The starting design is an antibody Fv modelled against a BolA/IbaG family iron-sulfur metabolism protein from Myxococcia.

Target sequence: MSVHLTTYSGDINDAIRTAITAKLPDAVVEVGGGGGHWTLVVTSAAFAGQSMLASHRLVMAAIAHLMAGDGAPVHAVDKLTTRTP

Starting design: VH: QVQLQESGPGLVKPSETLSLTCTVSGGSVRNADLSWIRQPPGKGLEWIGYIDDRRKTKYNPSLKSRVTISVDTAKNQFSLNLNSVTAADTAVYYCARDSPNDDDSSPEWSGFSVWGQGTPVTVSS VL: DIVMTQSPLSLPVTPGEPASMSCRSSQSRLDEDEFDLLDWYLQKPGQSPQLLIYLVSLRASGVSDRFSGSGSGTNFTLKISRVEAEDVGVYYCMQSEQIPYTFGPGTKVDIK

Residues are numbered sequentially along each chain, not by an antibody scheme. Every structure and outcome here is predicted rather than measured.

The Fv sits on a largely helical face of the target. Heavy-chain W109, in CDR-H3, rests against target H56, M60, V77 and L80, while heavy-chain D33 and D52 meet target L53 and S51. Light-chain F35, L37, L55 and L58 lie on target A61, R57, M60 and M67, respectively, and light-chain Y101 hydrogen-bonds to R57. Each mutant is built on and compared with the template, the best design so far.

## Heavy-chain N31I and D98S, light-chain L55D

Heavy-chain N31 (CDR-H1) has no steady contact, heavy-chain D98 (CDR-H3) grazes target L53, and light-chain L55 (CDR-L2) covers target M60. Do N31I, D98S and L55D together favour or disfavour binding?

They strongly disfavour predicted binding, and the mutant cannot be placed with confidence. A charge against methionine is a plausible cause, but the three changes cannot be separated.

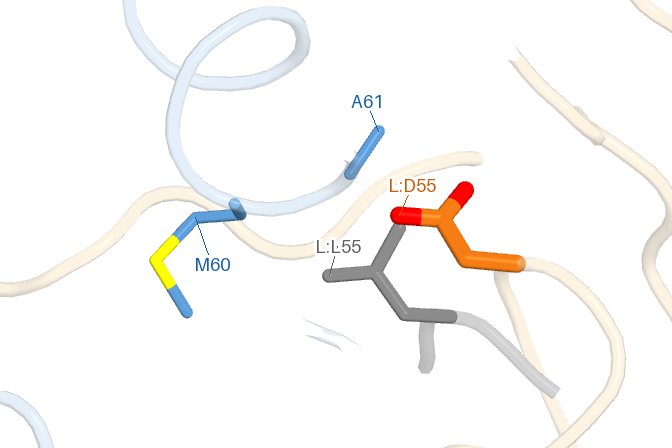
Light-chain L55D near target M60 and A61, with the old side chain gray, the new one orange and target residues blue. These views use one predicted model apiece and draw its polar contacts as dashes; only those that persist from model to model count as bonds in the text.

## Heavy-chain D53Y

Heavy-chain D53, in CDR-H2, brushes target M52. Is D53Y a favourable change?

No, it is predicted to be unfavourable. The tyrosine packs against target S51 and M52, and heavy-chain S110 and light-chain S96 gain hydrogen bonds to target R57. These added contacts do not explain the decline.

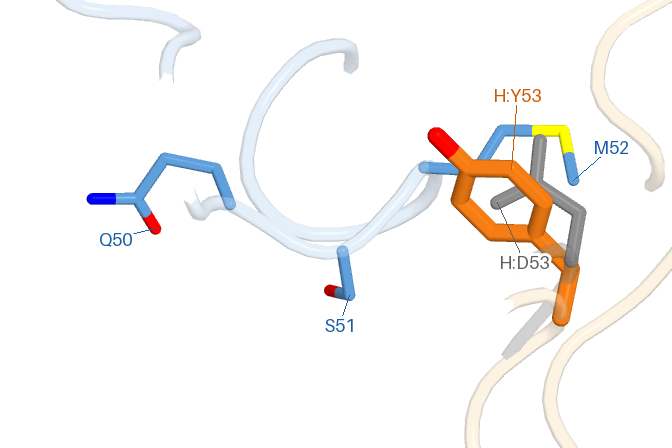
Heavy-chain D53Y beside target Q50, S51 and M52.

## Heavy-chain G111I

Heavy-chain G111, in CDR-H3, makes no lasting contact. Is G111I a gain or a loss?

It is a predicted gain and becomes the template. The isoleucine only grazes target R57, but heavy-chain W109 adds packing on target L53 and a hydrogen bond to H56, and heavy-chain D53 bonds to the target's M52 backbone. Replacing flexible glycine with a branched side chain may steady the loop.

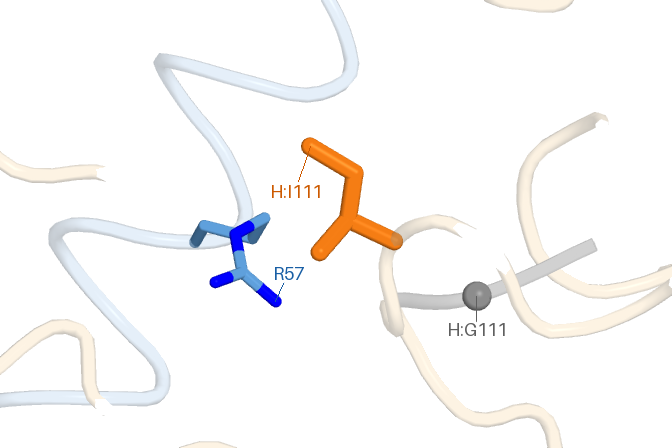
Heavy-chain G111I beside target R57.

## Light-chain D39G

Light-chain D39, in CDR-L1, lightly touches target R57. Is D39G likely to be harmful?

Yes, it is predicted to be very harmful. Glycine makes no steady contact, light-chain S96 loses its hydrogen bond to R57, and heavy-chain W109 leaves target L53. R57 forms salt bridges with heavy-chain D33 and D98 instead, suggesting that D39 normally holds the arginine toward the light chain.

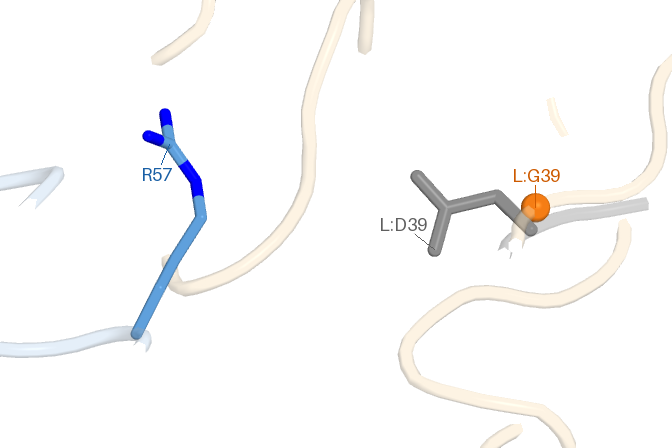
Light-chain D39G beside target R57.

## Heavy-chain D52P

Heavy-chain D52, in CDR-H2, rests on target S51. Does D52P make a better or a worse binder?

A worse one, by prediction. Proline loses that contact, and heavy-chain D53 and R54 lose their hydrogen bonds to the backbone of target M52 and G49. Its rigid ring probably reshapes the loop.

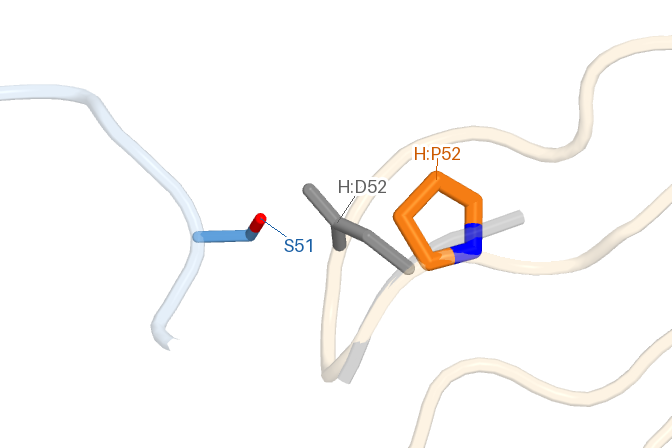
Heavy-chain D52P beside target S51.

## Heavy-chain D33K

Heavy-chain D33, in CDR-H1, lies against target L53. How does D33K compare with the template?

It is expected to underperform. Lysine still packs on L53, but heavy-chain D53 loses its bond to the target's M52 backbone. A longer, positive side chain may fit poorly in the neighbourhood of target R57.

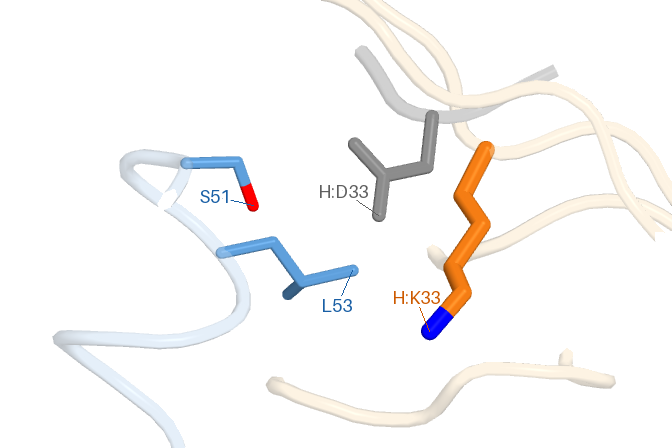
Heavy-chain D33K near target S51 and L53.

## Light-chain S57L

Light-chain S57, in CDR-L2, just reaches target A68. Does S57L favour or disfavour binding?

It favours predicted binding, and this mutant becomes the template. Leucine packs against target A64, H65 and A68, where a helix gives way to a loop. It probably buries nonpolar surface that serine is too small to cover.

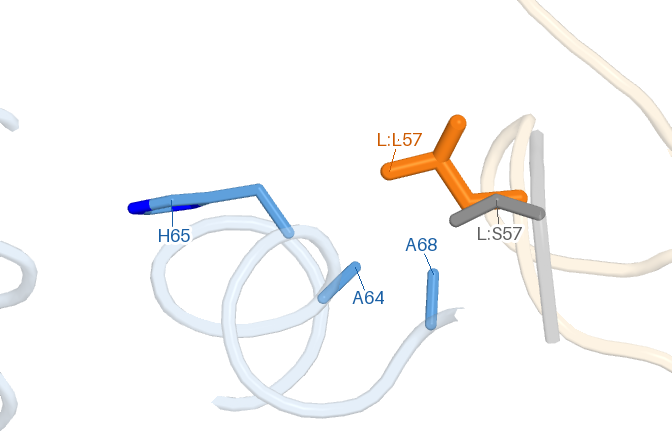
Light-chain S57L beside target A64, H65 and A68.

## Light-chain D39Q

In the current template, light-chain D39 forms a salt bridge with target R57. Is D39Q a favourable change?

No, the prediction is unfavourable. Glutamine makes no steady contact. R57 again pairs with heavy-chain D33 and D98, and it gains a hydrogen bond to heavy-chain S110 while losing those to heavy-chain W109 and light-chain S96. Together with the glycine result, this suggests that the negative charge matters.

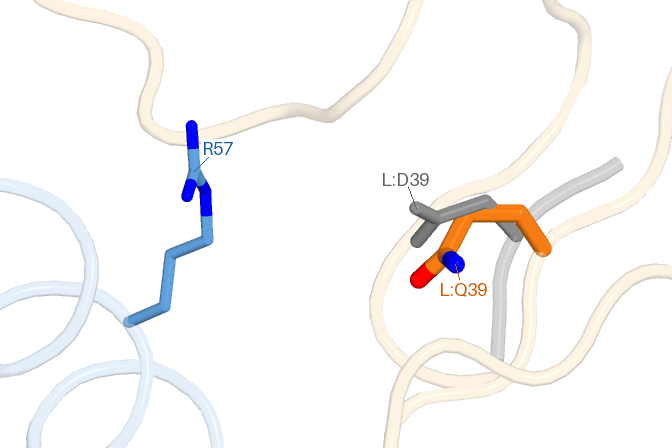
Light-chain D39Q beside target R57.

## Heavy-chain S110F, light-chain L37Y and L58M

Heavy-chain S110 (CDR-H3) grazes target L53 and R57, light-chain L37 (CDR-L1) brushes target R57, L58 and A61, and light-chain L58 (CDR-L2) packs on target A64, M67 and A68. Are S110F, L37Y and L58M together a gain or a loss?

A predicted loss. The phenylalanine only grazes L53, the tyrosine packs on R57, and the methionine keeps A64 and M67 but not A68. Some contacts appear elsewhere, but heavy-chain W109 loses its hydrogen bonds to target H56 and R57. Added bulk may disturb the tryptophan, though no single change can be blamed.

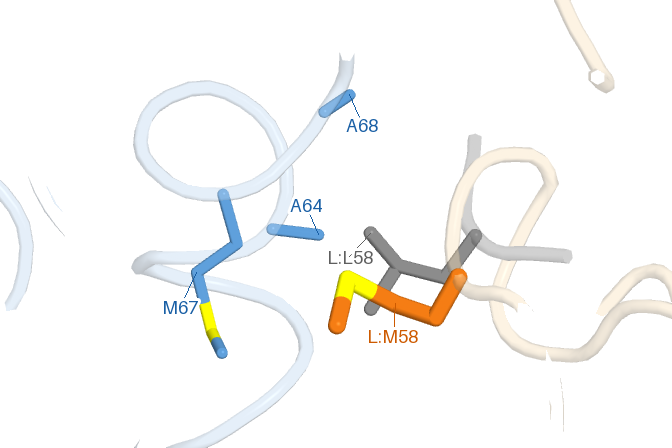
Light-chain L58M near target A64, M67 and A68.

## Heavy-chain N31Q

Heavy-chain N31 now skims target M52. Is N31Q likely to be harmful?

No, it is predicted to be neutral, and the template stays. Glutamine skims M52 too, as might be expected of a similar amide at the rim of the interface.

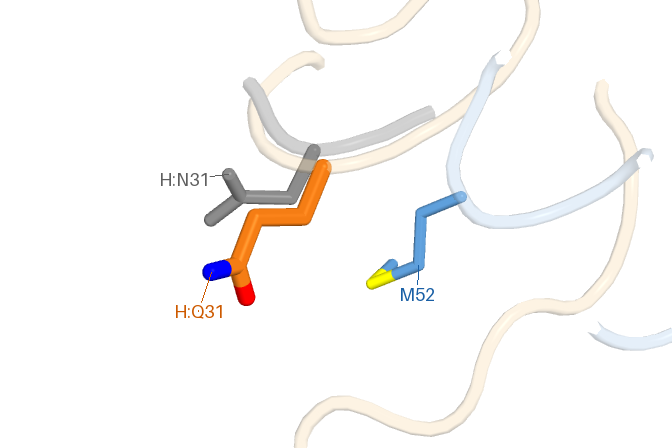
Heavy-chain N31Q beside target M52.

## Light-chain F35M

Light-chain F35, in CDR-L1, packs against target K23, L24, L58 and A61. Does F35M make a better or a worse binder?

Neither: predicted binding stays comparable, and the change is not kept. Methionine makes no steady contact, and light-chain E34 loses its bond to target K23. On target R57, light-chain L37 gains packing as heavy-chain I111 loses it. The aromatic ring's contacts seem dispensable.

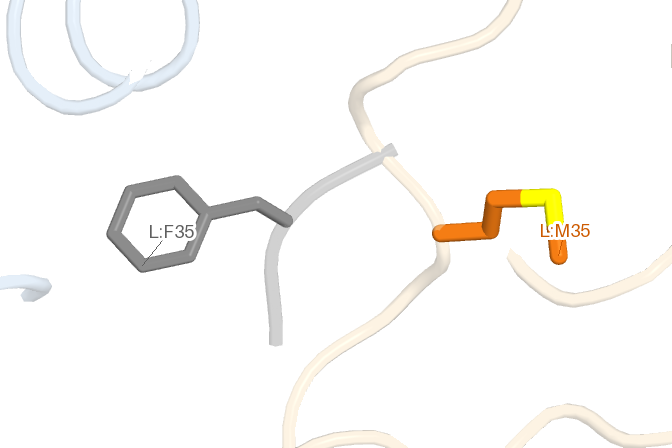
Light-chain F35M, with the old binder laid onto the new pose and no target residue close enough to draw.

## Light-chain L58D

Light-chain L58 covers target A64, M67 and A68. How does L58D compare with the template?

It is predicted to fall far behind. Aspartate holds no steady contact, and neighbouring light-chain L57 comes off target H65 and A68. This nonpolar patch probably cannot repay the cost of stripping water from a charge.

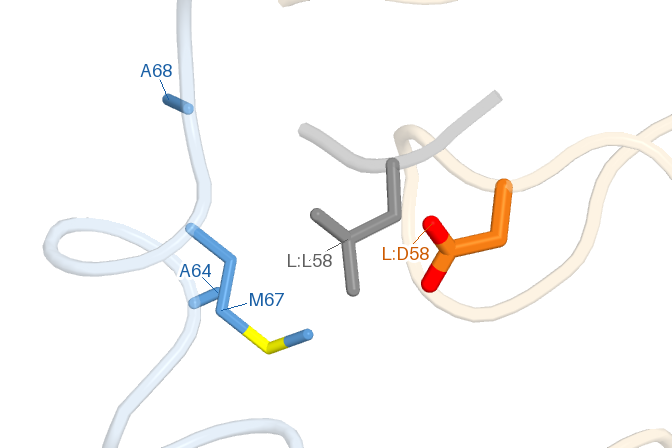
Light-chain L58D near target A64, M67 and A68.

## Heavy-chain P100L

Heavy-chain P100, in CDR-H3, has no steady contact with the target. Does P100L favour or disfavour binding?

It does neither in the prediction, so the template stands. Leucine also finds no steady partner, which may explain the indifference, although heavy-chain W109 loses a backbone hydrogen bond to target R57.

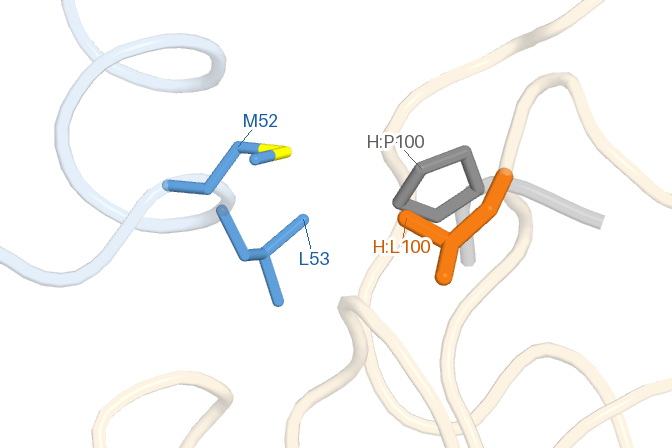
Heavy-chain P100L near target M52 and L53.

## Heavy-chain P107M

Heavy-chain P107, in CDR-H3, brushes target loop residues V77 and D78. Is P107M a favourable change?

It is predicted to be neutral and is not carried forward. Methionine makes no lasting contact, and heavy-chain W109 loses its hydrogen bond to target H56. Neither the proline's light touch nor that one bond appears essential.

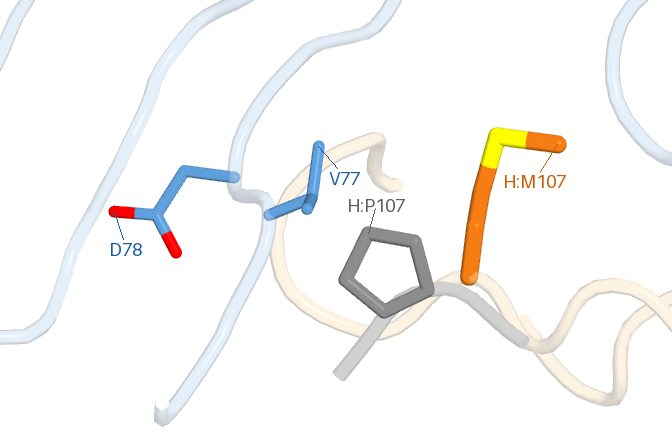
Heavy-chain P107M near target V77 and D78.

## Light-chain L58K

Light-chain L58 sits on the nonpolar patch of target A64, M67 and A68. Is L58K a gain or a loss?

A large predicted loss. Lysine only grazes M67, and light-chain L57 loses target H65; small gains elsewhere do not compensate. Since aspartate also fares badly, the patch seems to reject charge of either sign.

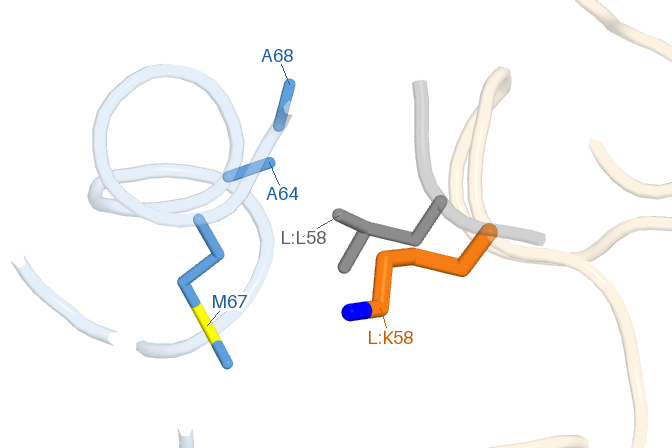
Light-chain L58K near target A64, M67 and A68.

## Heavy-chain D53E, P107T and F112R

Heavy-chain D53 hydrogen-bonds to the target's M52 backbone, P107 brushes target V77 and D78, and F112 (CDR-H3) has no steady contact. Are D53E, P107T and F112R together likely to be harmful?

No, they are predicted to be beneficial, and all three enter the template. Glutamate keeps the bond and adds packing on target S51 and M52, threonine grazes D78, and arginine has no steady partner. Heavy-chain R54, P100 and E108 gain packing on target G49, L53 and A76, respectively, while a few other contacts lapse. Glutamate's longer reach may help, but the credit belongs to the set.

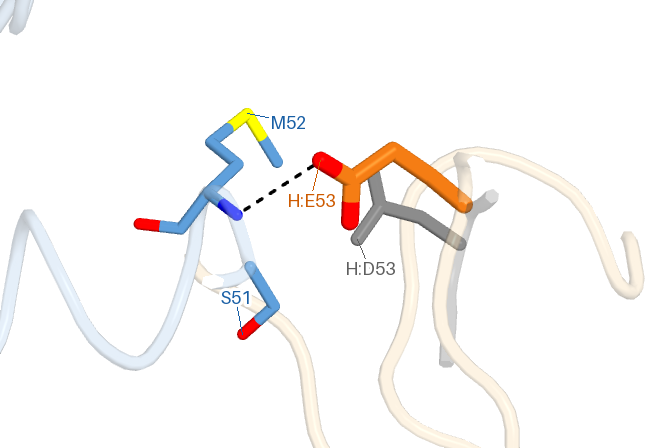
Heavy-chain D53E beside target S51 and M52.

## What the target wants

The best design carries heavy-chain D53E, P107T, G111I and F112R with light-chain S57L. It has a confidently modelled interface and is predicted to bind far better than the starting design.

Final design: VH: QVQLQESGPGLVKPSETLSLTCTVSGGSVRNADLSWIRQPPGKGLEWIGYIDERRKTKYNPSLKSRVTISVDTAKNQFSLNLNSVTAADTAVYYCARDSPNDDDSSTEWSIRSVWGQGTPVTVSS VL: DIVMTQSPLSLPVTPGEPASMSCRSSQSRLDEDEFDLLDWYLQKPGQSPQLLIYLVLLRASGVSDRFSGSGSGTNFTLKISRVEAEDVGVYYCMQSEQIPYTFGPGTKVDIK

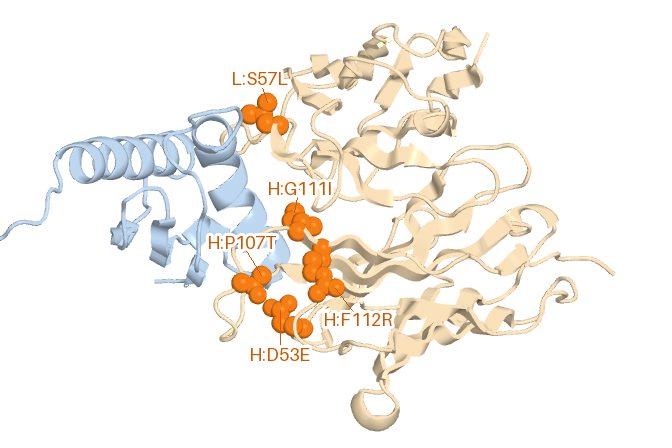
The final complex, with the target pale blue, the binder pale orange and side chains that differ from the start as orange spheres.

The predictions favour an acid at light-chain 39 to pair with target R57, supported by a hydrogen bond from light-chain S96 and packing from light-chain L37 and heavy-chain I111. They also favour leucines at light-chain 57 and 58, covering the target from A64 to A68. Heavy-chain W109, on target H56, M60, V77 and L80, and light-chain L55, on target R57, M60 and A61, look central, though neither is tested alone. Near target G49 to L53, the favoured heavy chain has acids at 33, 52 and 53, with E53 and R54 bonding to the target backbone.

The predictions argue against removing the charge at light-chain 39 or adding one at light-chain 58, and against lysine at heavy-chain 33, proline at 52 or tyrosine at 53. Heavy-chain 31, 100 and 107 and light-chain 35 each tolerate the single change tried, with no predicted gain.